Side-chain swaps in a minibinder against a Bradyrhizobium beta-barrel

A phenylalanine stands out on the strands of this site, amid smaller leucines, valines and isoleucines. It belongs to the target, an outer membrane protein beta-barrel domain-containing protein from Bradyrhizobium. The binder has 70 residues, forming two helices joined by a loop. All structures and binding effects here are model predictions, and experiments might show otherwise.

Target sequence: MIFEPRYVVAAFGLIVSSPLVHAEEKEPLAVIELGAATERSIQDGTYSAGPSAAVEFPVIKDWLEIETGISPLFRAGQTEWQADVLFKKPFTINEHVEFMVGAGPQLSYATAGGGTKVAGEFAMEWMIWPTKDRKFGWFIEPTYSVTLNKGHEQAIGLTGGLMIALY

Starting binder sequence: RRRRRRRRRRRRVKFIRKIIKKIFKVFFPIIKKVVDDDDDDEDVKEEMKKFLKLLKKFVNVVLKAQAKNQ

Predicted complex (target, then binder):
């Protein structure tokens, strides 16, 4: 019996539940971002690089997401630990690509001294989801920062890596 | 079903508010300590104080907006 009522109910349930494929209603609780970051000081041209980990979560649908992360950046003779919180506005490009722009505070601590510094950070981000279930993907996130301390040190950065969505 | 989805959304909203508050409970005191301990010129310290004040204000706006939109 191909048209048993239970198969019809199951098929109807799957069809009705399929909105999870549409981006408008299905959004993850959070996205874990794991990758590598690089940063170049504009004032002296030095480079640093290191691992990066962040979590990003929606706050107001289609309007605001928050990302917070930590990155130890290594350069000769020292490590600069950075932590930030970014307020990001998402833009859906298509079912595979999201673009965001954001800004927020950054804290940094250099092991060679100088104490903790506060900066303003601006970021753009592309999030690429190769499959329809949007569980795994890649991101790339260029940044610009300006410290609030005297001297107003500026840096440009680039972070990229893997995304793991949590539903 | 719709009632269950609304209850899940309300729990998610409360959970997200908790996370935001926790994040800034860590960040605000650190920023304030940086501002208070800084030996820079008074102009620089005033800029840092304005930044912290603006950030606190914006976080409150975000929390209020999130509550209204569930």
């Amino acid at each position: 019996m191909i048209f048993e009522p239970r198969y019809v109910v199951a098929a109807f349930g799957l069809i009705v539940s399929s909105p999870l494929v549409h981006a408008e209603e299905k959004e993850p609780l959070a996205v874990i971002e794991l990758g590598a970051a690089t940063e170049r000081s504009i004032q002296d041209g030095t480079y640093s690089a290191g691992p990066s980990a962040a979590v990003e979560f929606p706050v107001i649908k289609d309007w605001l997401e928050i990302e917070t992360g930590i990155s130890p950046l290594f350069r000769a003779g020292q490590t600069e630990w950075q932590a930030d919180v970014l307020f990001k506005k998402p833009f859906t490009i298509n079912e595979h690509v999201e673009f965001m722009v954001g800004a927020g505070p950054q804290l940094s601590y250099a092991t060679a001294g100088g104490g903790t510094k506060v900066a303003g950070e601006f970021a753009m981000e592309w999030m690429i989801w190769p499959t329809k279930d949007r569980k795994f993907g890649w991101f790339i996130e260029p940044t610009y920062s300006v410290t609030l301390n005297k001297g107003h040190e500026q840096a440009i950065g680039l972070t990229g890596g893997l995304m793991i969505a949590l539903y | 079903r719709r009632r269950r989805r609304r209850r899940r959304r309300r729990r998610r909203v409360k959970f997200i508010r908790k996370i935001i508050k926790k994040i800034f409970k860590v960040f605000f005191p650190i920023i304030k300590k940086v501002v208070d301990d800084d030996d820079d010129d008074e102009d620089v310290k005033e800029e840092m104080k304005k930044f912290l004040k603006l950030l606190k204000k914006f976080v409150n706006v975000v929390l209020k907006a999130q509550a209204k939109n569930q």

That target phenylalanine, Phe87, meets Phe24 from the binder's first helix and Leu55 and Phe58 from its second. The binder's loop lies by the target's Lys150. Each design is built on the reference, the best binder so far, and compared with it.

Design 1. With the starting binder as the baseline, valine in place of Gln66 sharply lowers predicted affinity. Gln66, late in the second helix, rests against the target's Val59, and the variant has no reliable pose. Valine looks a natural partner for another valine, but it may be too short to make the contact that glutamine does. The reference stands.

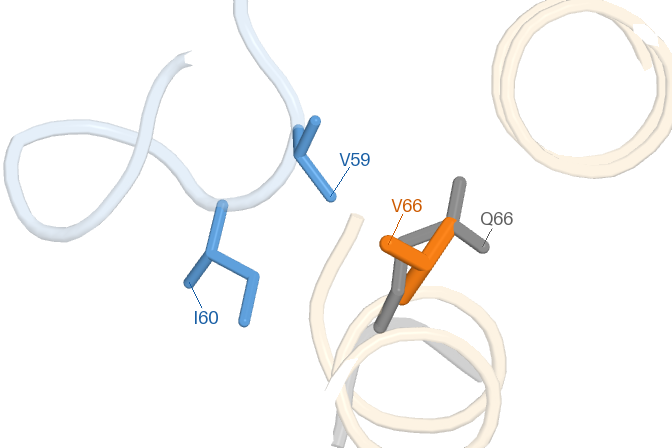
Valine in place of binder Gln66 near target Val59 and Ile60, with the old side chain gray, the new one orange and target residues blue. Here and below, any dashes link polar atoms that lie close in one sampled model; a bond that most other predictions lack is treated as absent in the text.

Design 2. The variant with isoleucine in place of Phe58 and leucine in place of Gln66 is predicted to bind less tightly than the reference. Both new side chains keep the old target partners, Phe87 and Val59 respectively. Elsewhere, binder Arg12 gains a hydrogen bond to the backbone of target Glu27, while binder Ile20 leaves target Phe57. A smaller surface against Phe87 could be the cost, but neither swap is tested alone, and both are dropped.

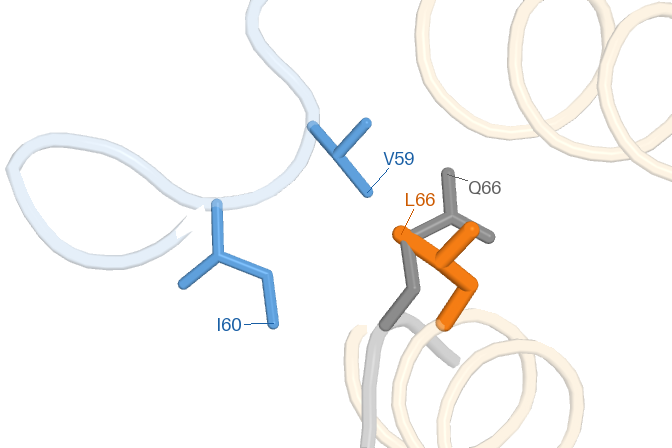
Leucine in place of binder Gln66, beside target Val59 and Ile60.

Design 3. With methionine in place of Val34 and tryptophan in place of Asp40, the modelled grip on the target loosens greatly. In the reference, Val34 touches target Thr116 and Val118, while Asp40, in the loop, lies against target Lys150 and hydrogen-bonds to its backbone. No dependable pose emerges. Tryptophan brings bulk and removes a hydrogen-bond acceptor, though methionine may share the blame.

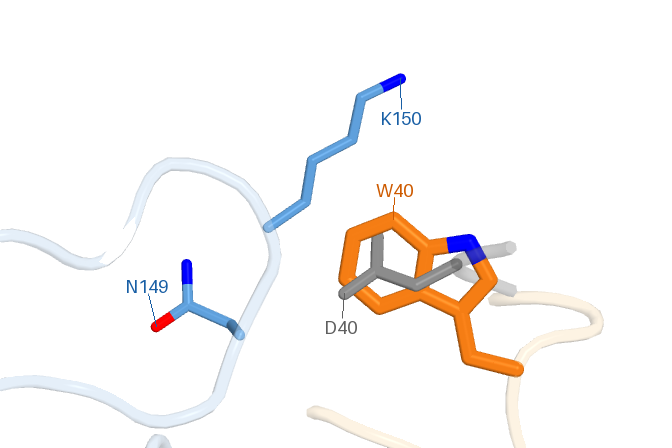
Tryptophan in place of binder Asp40, near target Asn149 and Lys150.

Design 4. Glutamine in place of Phe27, methionine in place of Ile31 and lysine in place of Val44 are together expected to lower affinity steeply. Phe27 covers target Ala83, Asp84, Val85 and Leu107; Ile31 meets Val118; and Val44 meets Asn149 and Lys150. The variant cannot be placed with confidence. A polar amide on a mostly nonpolar patch and a positive charge beside Lys150 are both plausible liabilities.

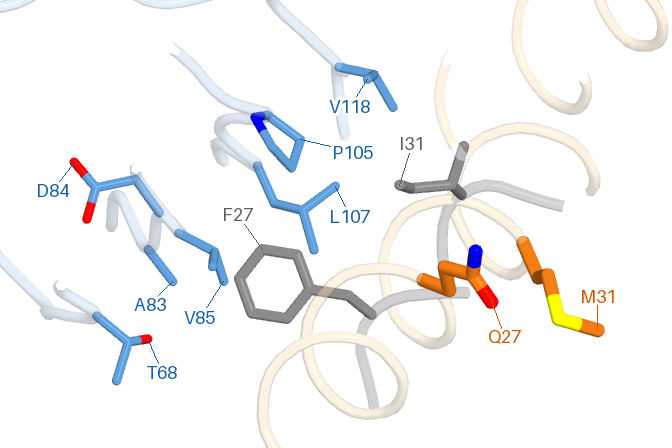
Glutamine in place of binder Phe27 and methionine in place of Ile31, with target Ala83, Val85, Leu107 and Val118.

Design 5. Against the reference, threonine in place of Ile30 raises predicted affinity. This first-helix position touches target Leu107 before and after, so a smaller, partly polar side chain suffices. Binder Phe27 now also reaches target Pro105, which suggests that trimming its neighbor lets the ring settle more fully. This design becomes the reference.

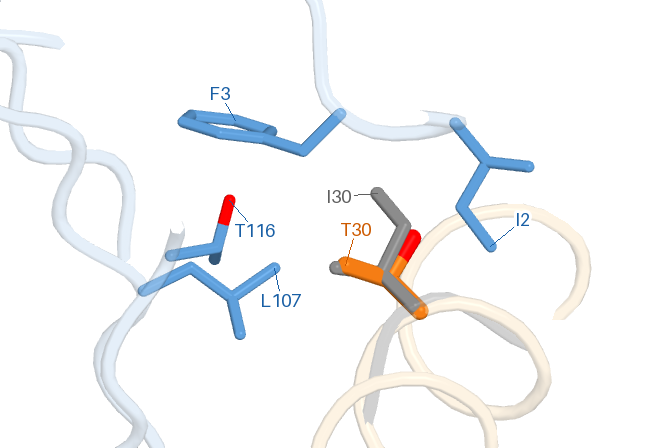
Threonine in place of binder Ile30, with target Ile2, Phe3, Leu107 and Thr116.

Design 6. Taken alone, the variant with alanine in place of Arg4 is predicted to bind far less tightly than the reference. Neither side chain, near the start of the first helix, makes a lasting contact with the target. The contacts do not explain the result, and Arg4 stays.

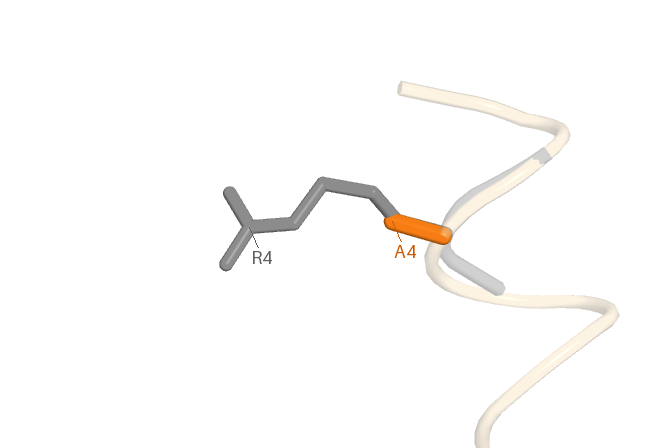
Alanine in place of binder Arg4, with no target residue near enough to be drawn.

Design 7. The predicted grip of the variant with leucine in place of Ile23 and isoleucine in place of Val62 loosens drastically. Ile23 starts out against target Phe57, Thr68 and Val85, and Val62 against target Leu64. The variant's pose is uncertain. Both swaps preserve nonpolar character, so shape may matter at one or both positions: leucine moves a branch, and isoleucine adds a carbon.

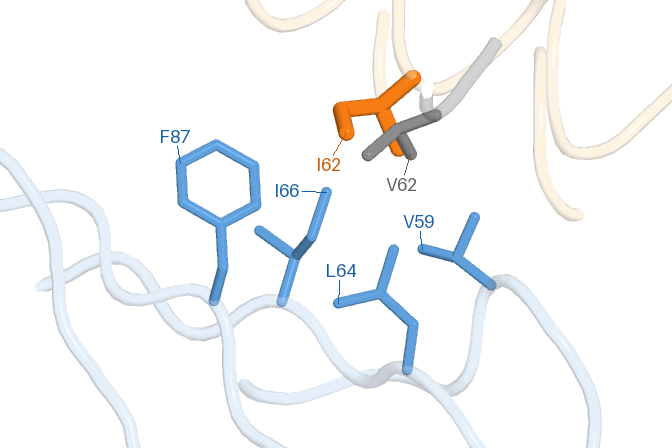
Isoleucine in place of binder Val62, with target Val59, Leu64, Ile66 and Phe87.

Design 8. Asparagine in place of Asp38 and glutamate in place of Ala65 are jointly expected to raise affinity. Asp38, in the loop, only grazes target Asn149, and asparagine holds no persistent contact. Position 65, in the second helix, brushes target Ile60 either way. In effect a negative charge moves out of the acidic loop, but the contacts offer no explanation for the gain. Both swaps enter the reference.

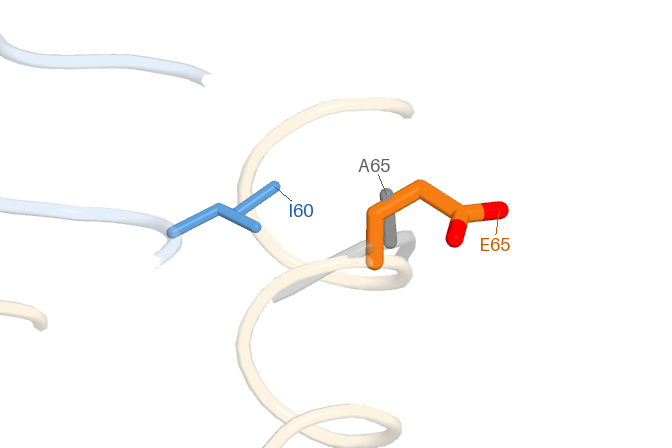
Glutamate in place of binder Ala65, next to target Ile60.

Design 9. Relative to the reference, leucine in place of Phe27, glutamine in place of Glu47 and tryptophan in place of Glu65 lower predicted affinity severely. No credible pose is found. Glu47 and Glu65 only skim target His152 and Ile60, whereas Phe27 spans Ala83, Asp84, Val85, Pro105 and Leu107. With design 4, this suggests that the patch needs a broad ring, although neither design swaps Phe27 alone.

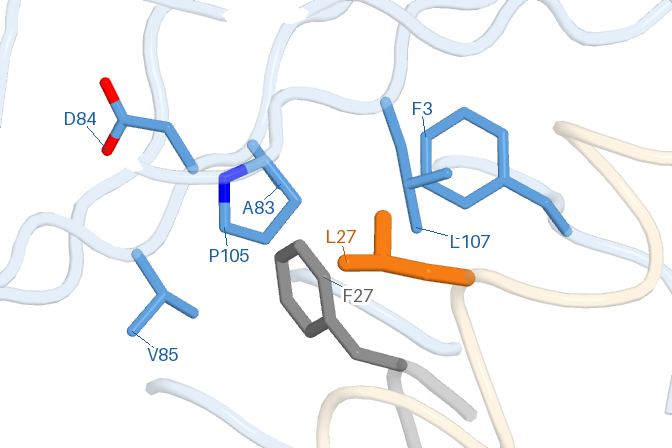
Leucine in place of binder Phe27, with target Ala83, Asp84, Val85, Pro105 and Leu107.

Design 10. The variant with methionine in place of both Arg12 and Phe24 is predicted to bind much more weakly than the reference. Arg12 lies on target Glu25 and Leu29 and hydrogen-bonds to the Glu27 backbone; methionine, which cannot donate that bond, keeps only Leu29. Met24 retains target Val85 but loses Phe87. Binder Phe15 and Ile16 also leave Leu29, and Asp40 stops resting on Lys150, so the disturbance appears to spread along the interface.

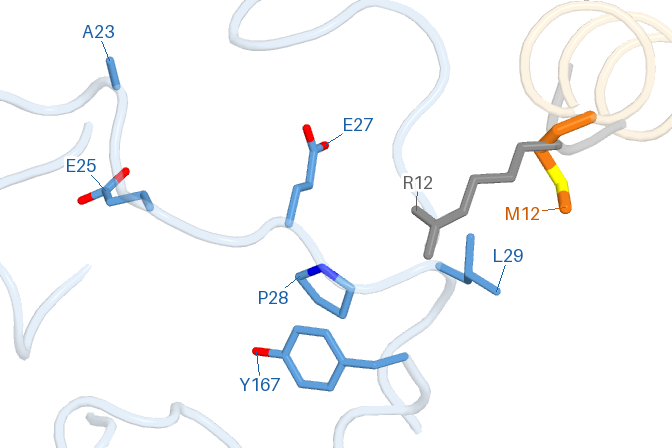
Methionine in place of binder Arg12, with target Glu25, Glu27 and Leu29.

Design 11. With methionine in place of Phe24 and glycine in place of Pro29, the computed grip loosens greatly. Met24 now touches both target Val85 and Phe87, but Gly29 gives up proline's contact with target Met1, and the pose shifts. Binder Arg9 takes over the Glu27 backbone bond, Arg12 turns to the Tyr167 backbone, and Phe15 and Ile16 lose target Leu29 and Val59 respectively. Methionine may be a poor substitute for the ring even when it reaches the same partners, and glycine may make the helix too flexible.

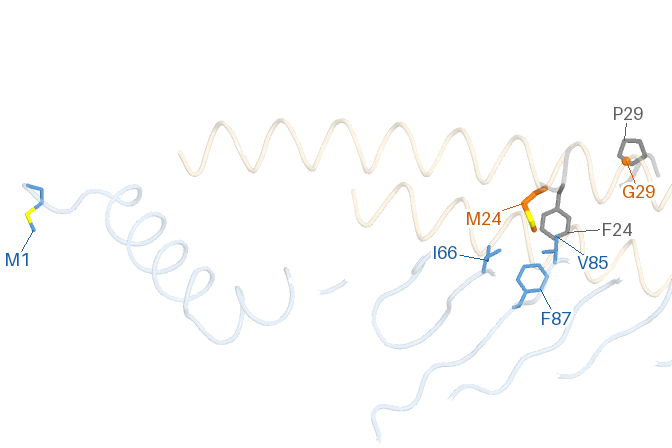
Methionine in place of binder Phe24 and glycine in place of Pro29, with target Met1, Val85 and Phe87.

Design 12. Leucine in place of Phe24 is expected to lower affinity sharply. The reference's ring sits against target Val85 and Phe87, and the variant finds no trustworthy pose. This swap isolates the position and agrees with both methionine designs: nonpolar character seems insufficient without phenylalanine's size and flat face.

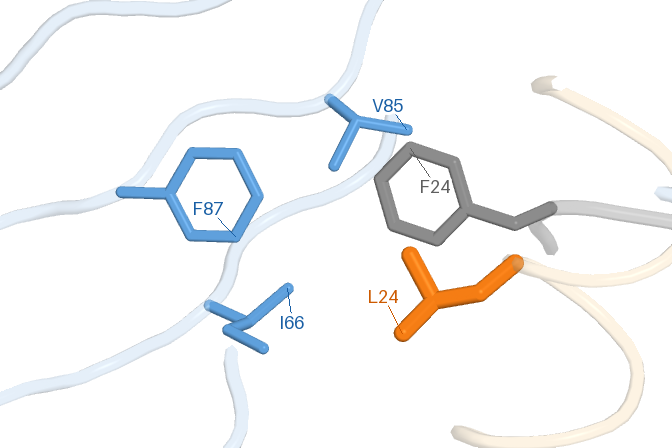
Leucine in place of binder Phe24, with target Ile66, Val85 and Phe87.

Design 13. With the reference as the baseline, leucine in place of Arg8, aspartate in place of Arg12 and tyrosine in place of Phe58 lower predicted affinity heavily. Arg8 grazes target Glu25, Arg12 bonds to the Glu27 backbone, and Phe58 meets Phe87. The variant has no secure placement. Trading positive charge for negative near the target's glutamates is probably unfavorable, and tyrosine's hydroxyl may suit the nonpolar strand surface poorly.

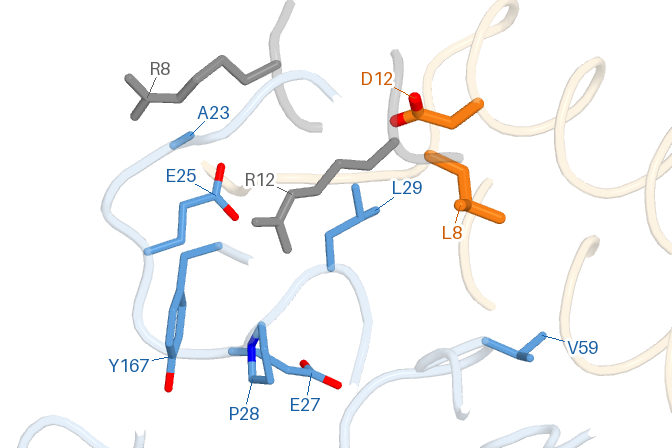
Aspartate in place of binder Arg12 and leucine in place of Arg8, with target Glu25, Glu27 and Leu29.

Design 14. The variant with leucine in place of Ile31, threonine in place of Asp40 and glutamate in place of Met48 is predicted to bind far less tightly than the reference. Leu31 adds target Pro105 and Leu107 to Val118, and binder Asp41 gains a salt bridge with Lys150. However, Thr40 loses the Lys150 backbone bond, Glu48 keeps Leu148 but not Asn149, and binder Ile23 leaves Val85. The lost bond and a charge against target Leu148 may outweigh the new contacts.

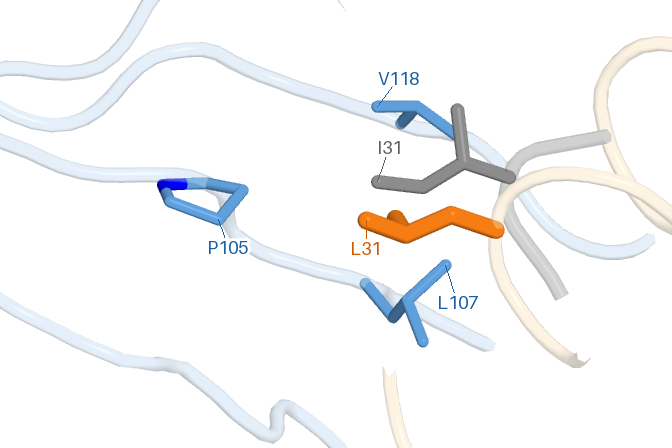
Leucine in place of binder Ile31, with target Pro105, Leu107 and Val118.

Design 15. The predicted grip of the variant with valine in place of Asp40 loosens greatly. Valine's side chain cannot reproduce aspartate's hydrogen bond to the target's Lys150 backbone, and no convincing pose remains. This single swap, consistent with the tryptophan and threonine designs, suggests that the carboxylate helps fasten the binder's loop to the target's.

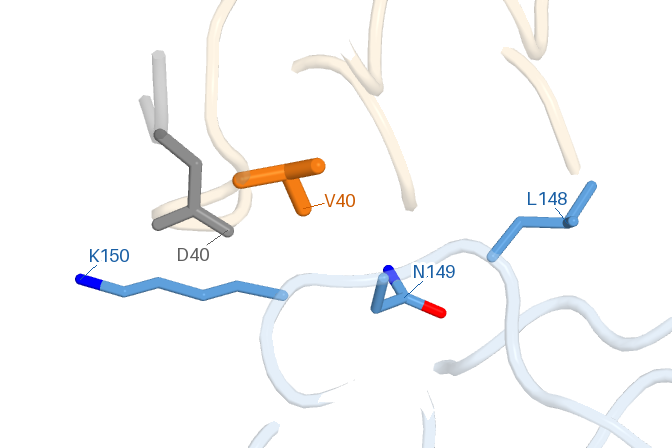
Valine in place of binder Asp40, with target Leu148, Asn149 and Lys150.

Design 16. Tyrosine in place of Met48 is expected to lower affinity considerably. It keeps methionine's contacts with target Leu148 and Asn149 and adds a hydrogen bond to the Asn149 backbone. Farther off, binder Ile23 gains target Phe57, but Arg12 loses its Glu27 bond, and Phe15 and Ile16 leave Leu29. The bulky ring may nudge the binder enough to unseat its far end.

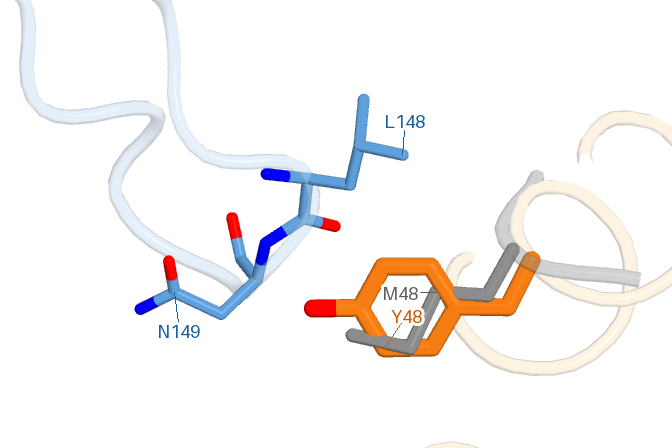
Tyrosine in place of binder Met48, with target Leu148 and Asn149.

Design 17. Against the reference, threonine in place of Val44, isoleucine in place of Met48 and glutamine in place of Asn69 raise predicted affinity. Thr44 and Gln69 keep the earlier contacts with target Asn149 and Ile60 respectively, while Ile48 adds Val118 to Leu148 and Asn149. In the binder, Val34 reaches target Lys117, Asn38 bonds to the Thr116 backbone, and Asp40 bonds to Asn149 while no longer resting on Lys150. A compact nonpolar residue at 48 and a more polar one at 44 may seat the loop better, though no swap can be credited alone. All three are kept.

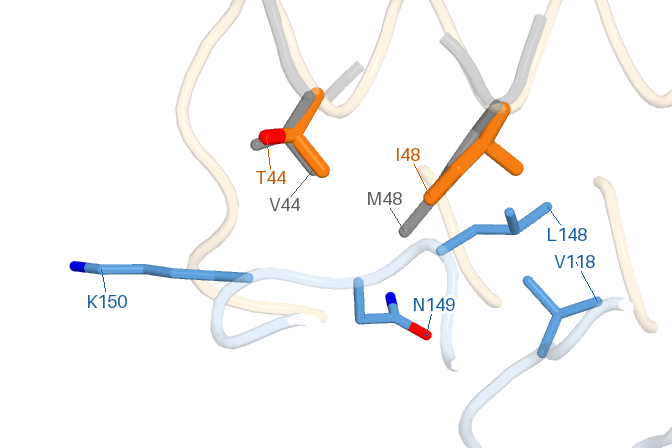
Isoleucine in place of binder Met48 and threonine in place of Val44, with target Val118, Leu148, Asn149 and Lys150.

Design 17 is the best overall, carrying Thr30, Asn38, Thr44, Ile48, Glu65 and Gln69. It is predicted to bind far better than the start, with a confidently modelled interface.

Final binder sequence: RRRRRRRRRRRRVKFIRKIIKKIFKVFFPTIKKVVDDNDDDEDTKEEIKKFLKLLKKFVNVVLKEQAKQQ

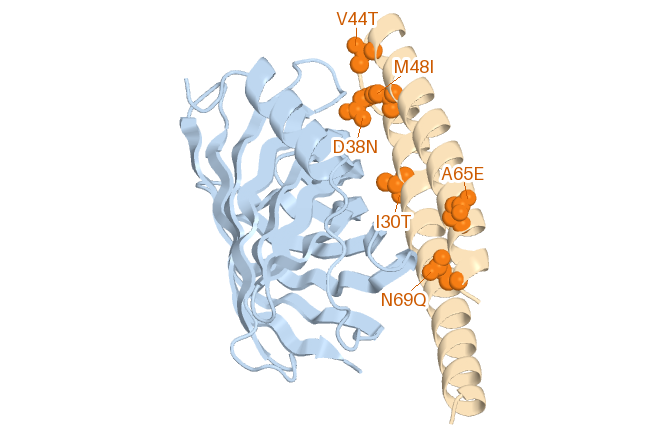
The final complex, with the target pale blue, the binder pale orange and side chains that differ from the start as orange spheres.

On this target, the predictions favor nonpolar side chains over the strands, with hydrogen bonds at the edges. Binder Phe24 against target Val85 and Phe87 has the firmest support among the aromatics. Phe27, over the patch from Ala83 to Leu107, and Phe58, against Phe87, also seem best kept, although they change only alongside other swaps. Binder Ile16, Ile19, Ile20 and Ile23 cover the target around Phe57, Val59 and Val85, and Phe51 and Leu55 meet Pro105.

At the edges, the models favor binder Asp40 bonding to target Asn149 and the Lys150 backbone and, less certainly, Arg12 bonding to the Glu27 backbone. They prefer a small threonine at binder position 30, a moderately sized nonpolar residue at 48 and glutamine at 66. They argue against aliphatic replacements for the phenylalanines, removing the carboxylate at 40, and a bulky ring or possibly a charge at 48. Even Arg4, which lies clear of the target, is predicted to be better kept than cut to alanine.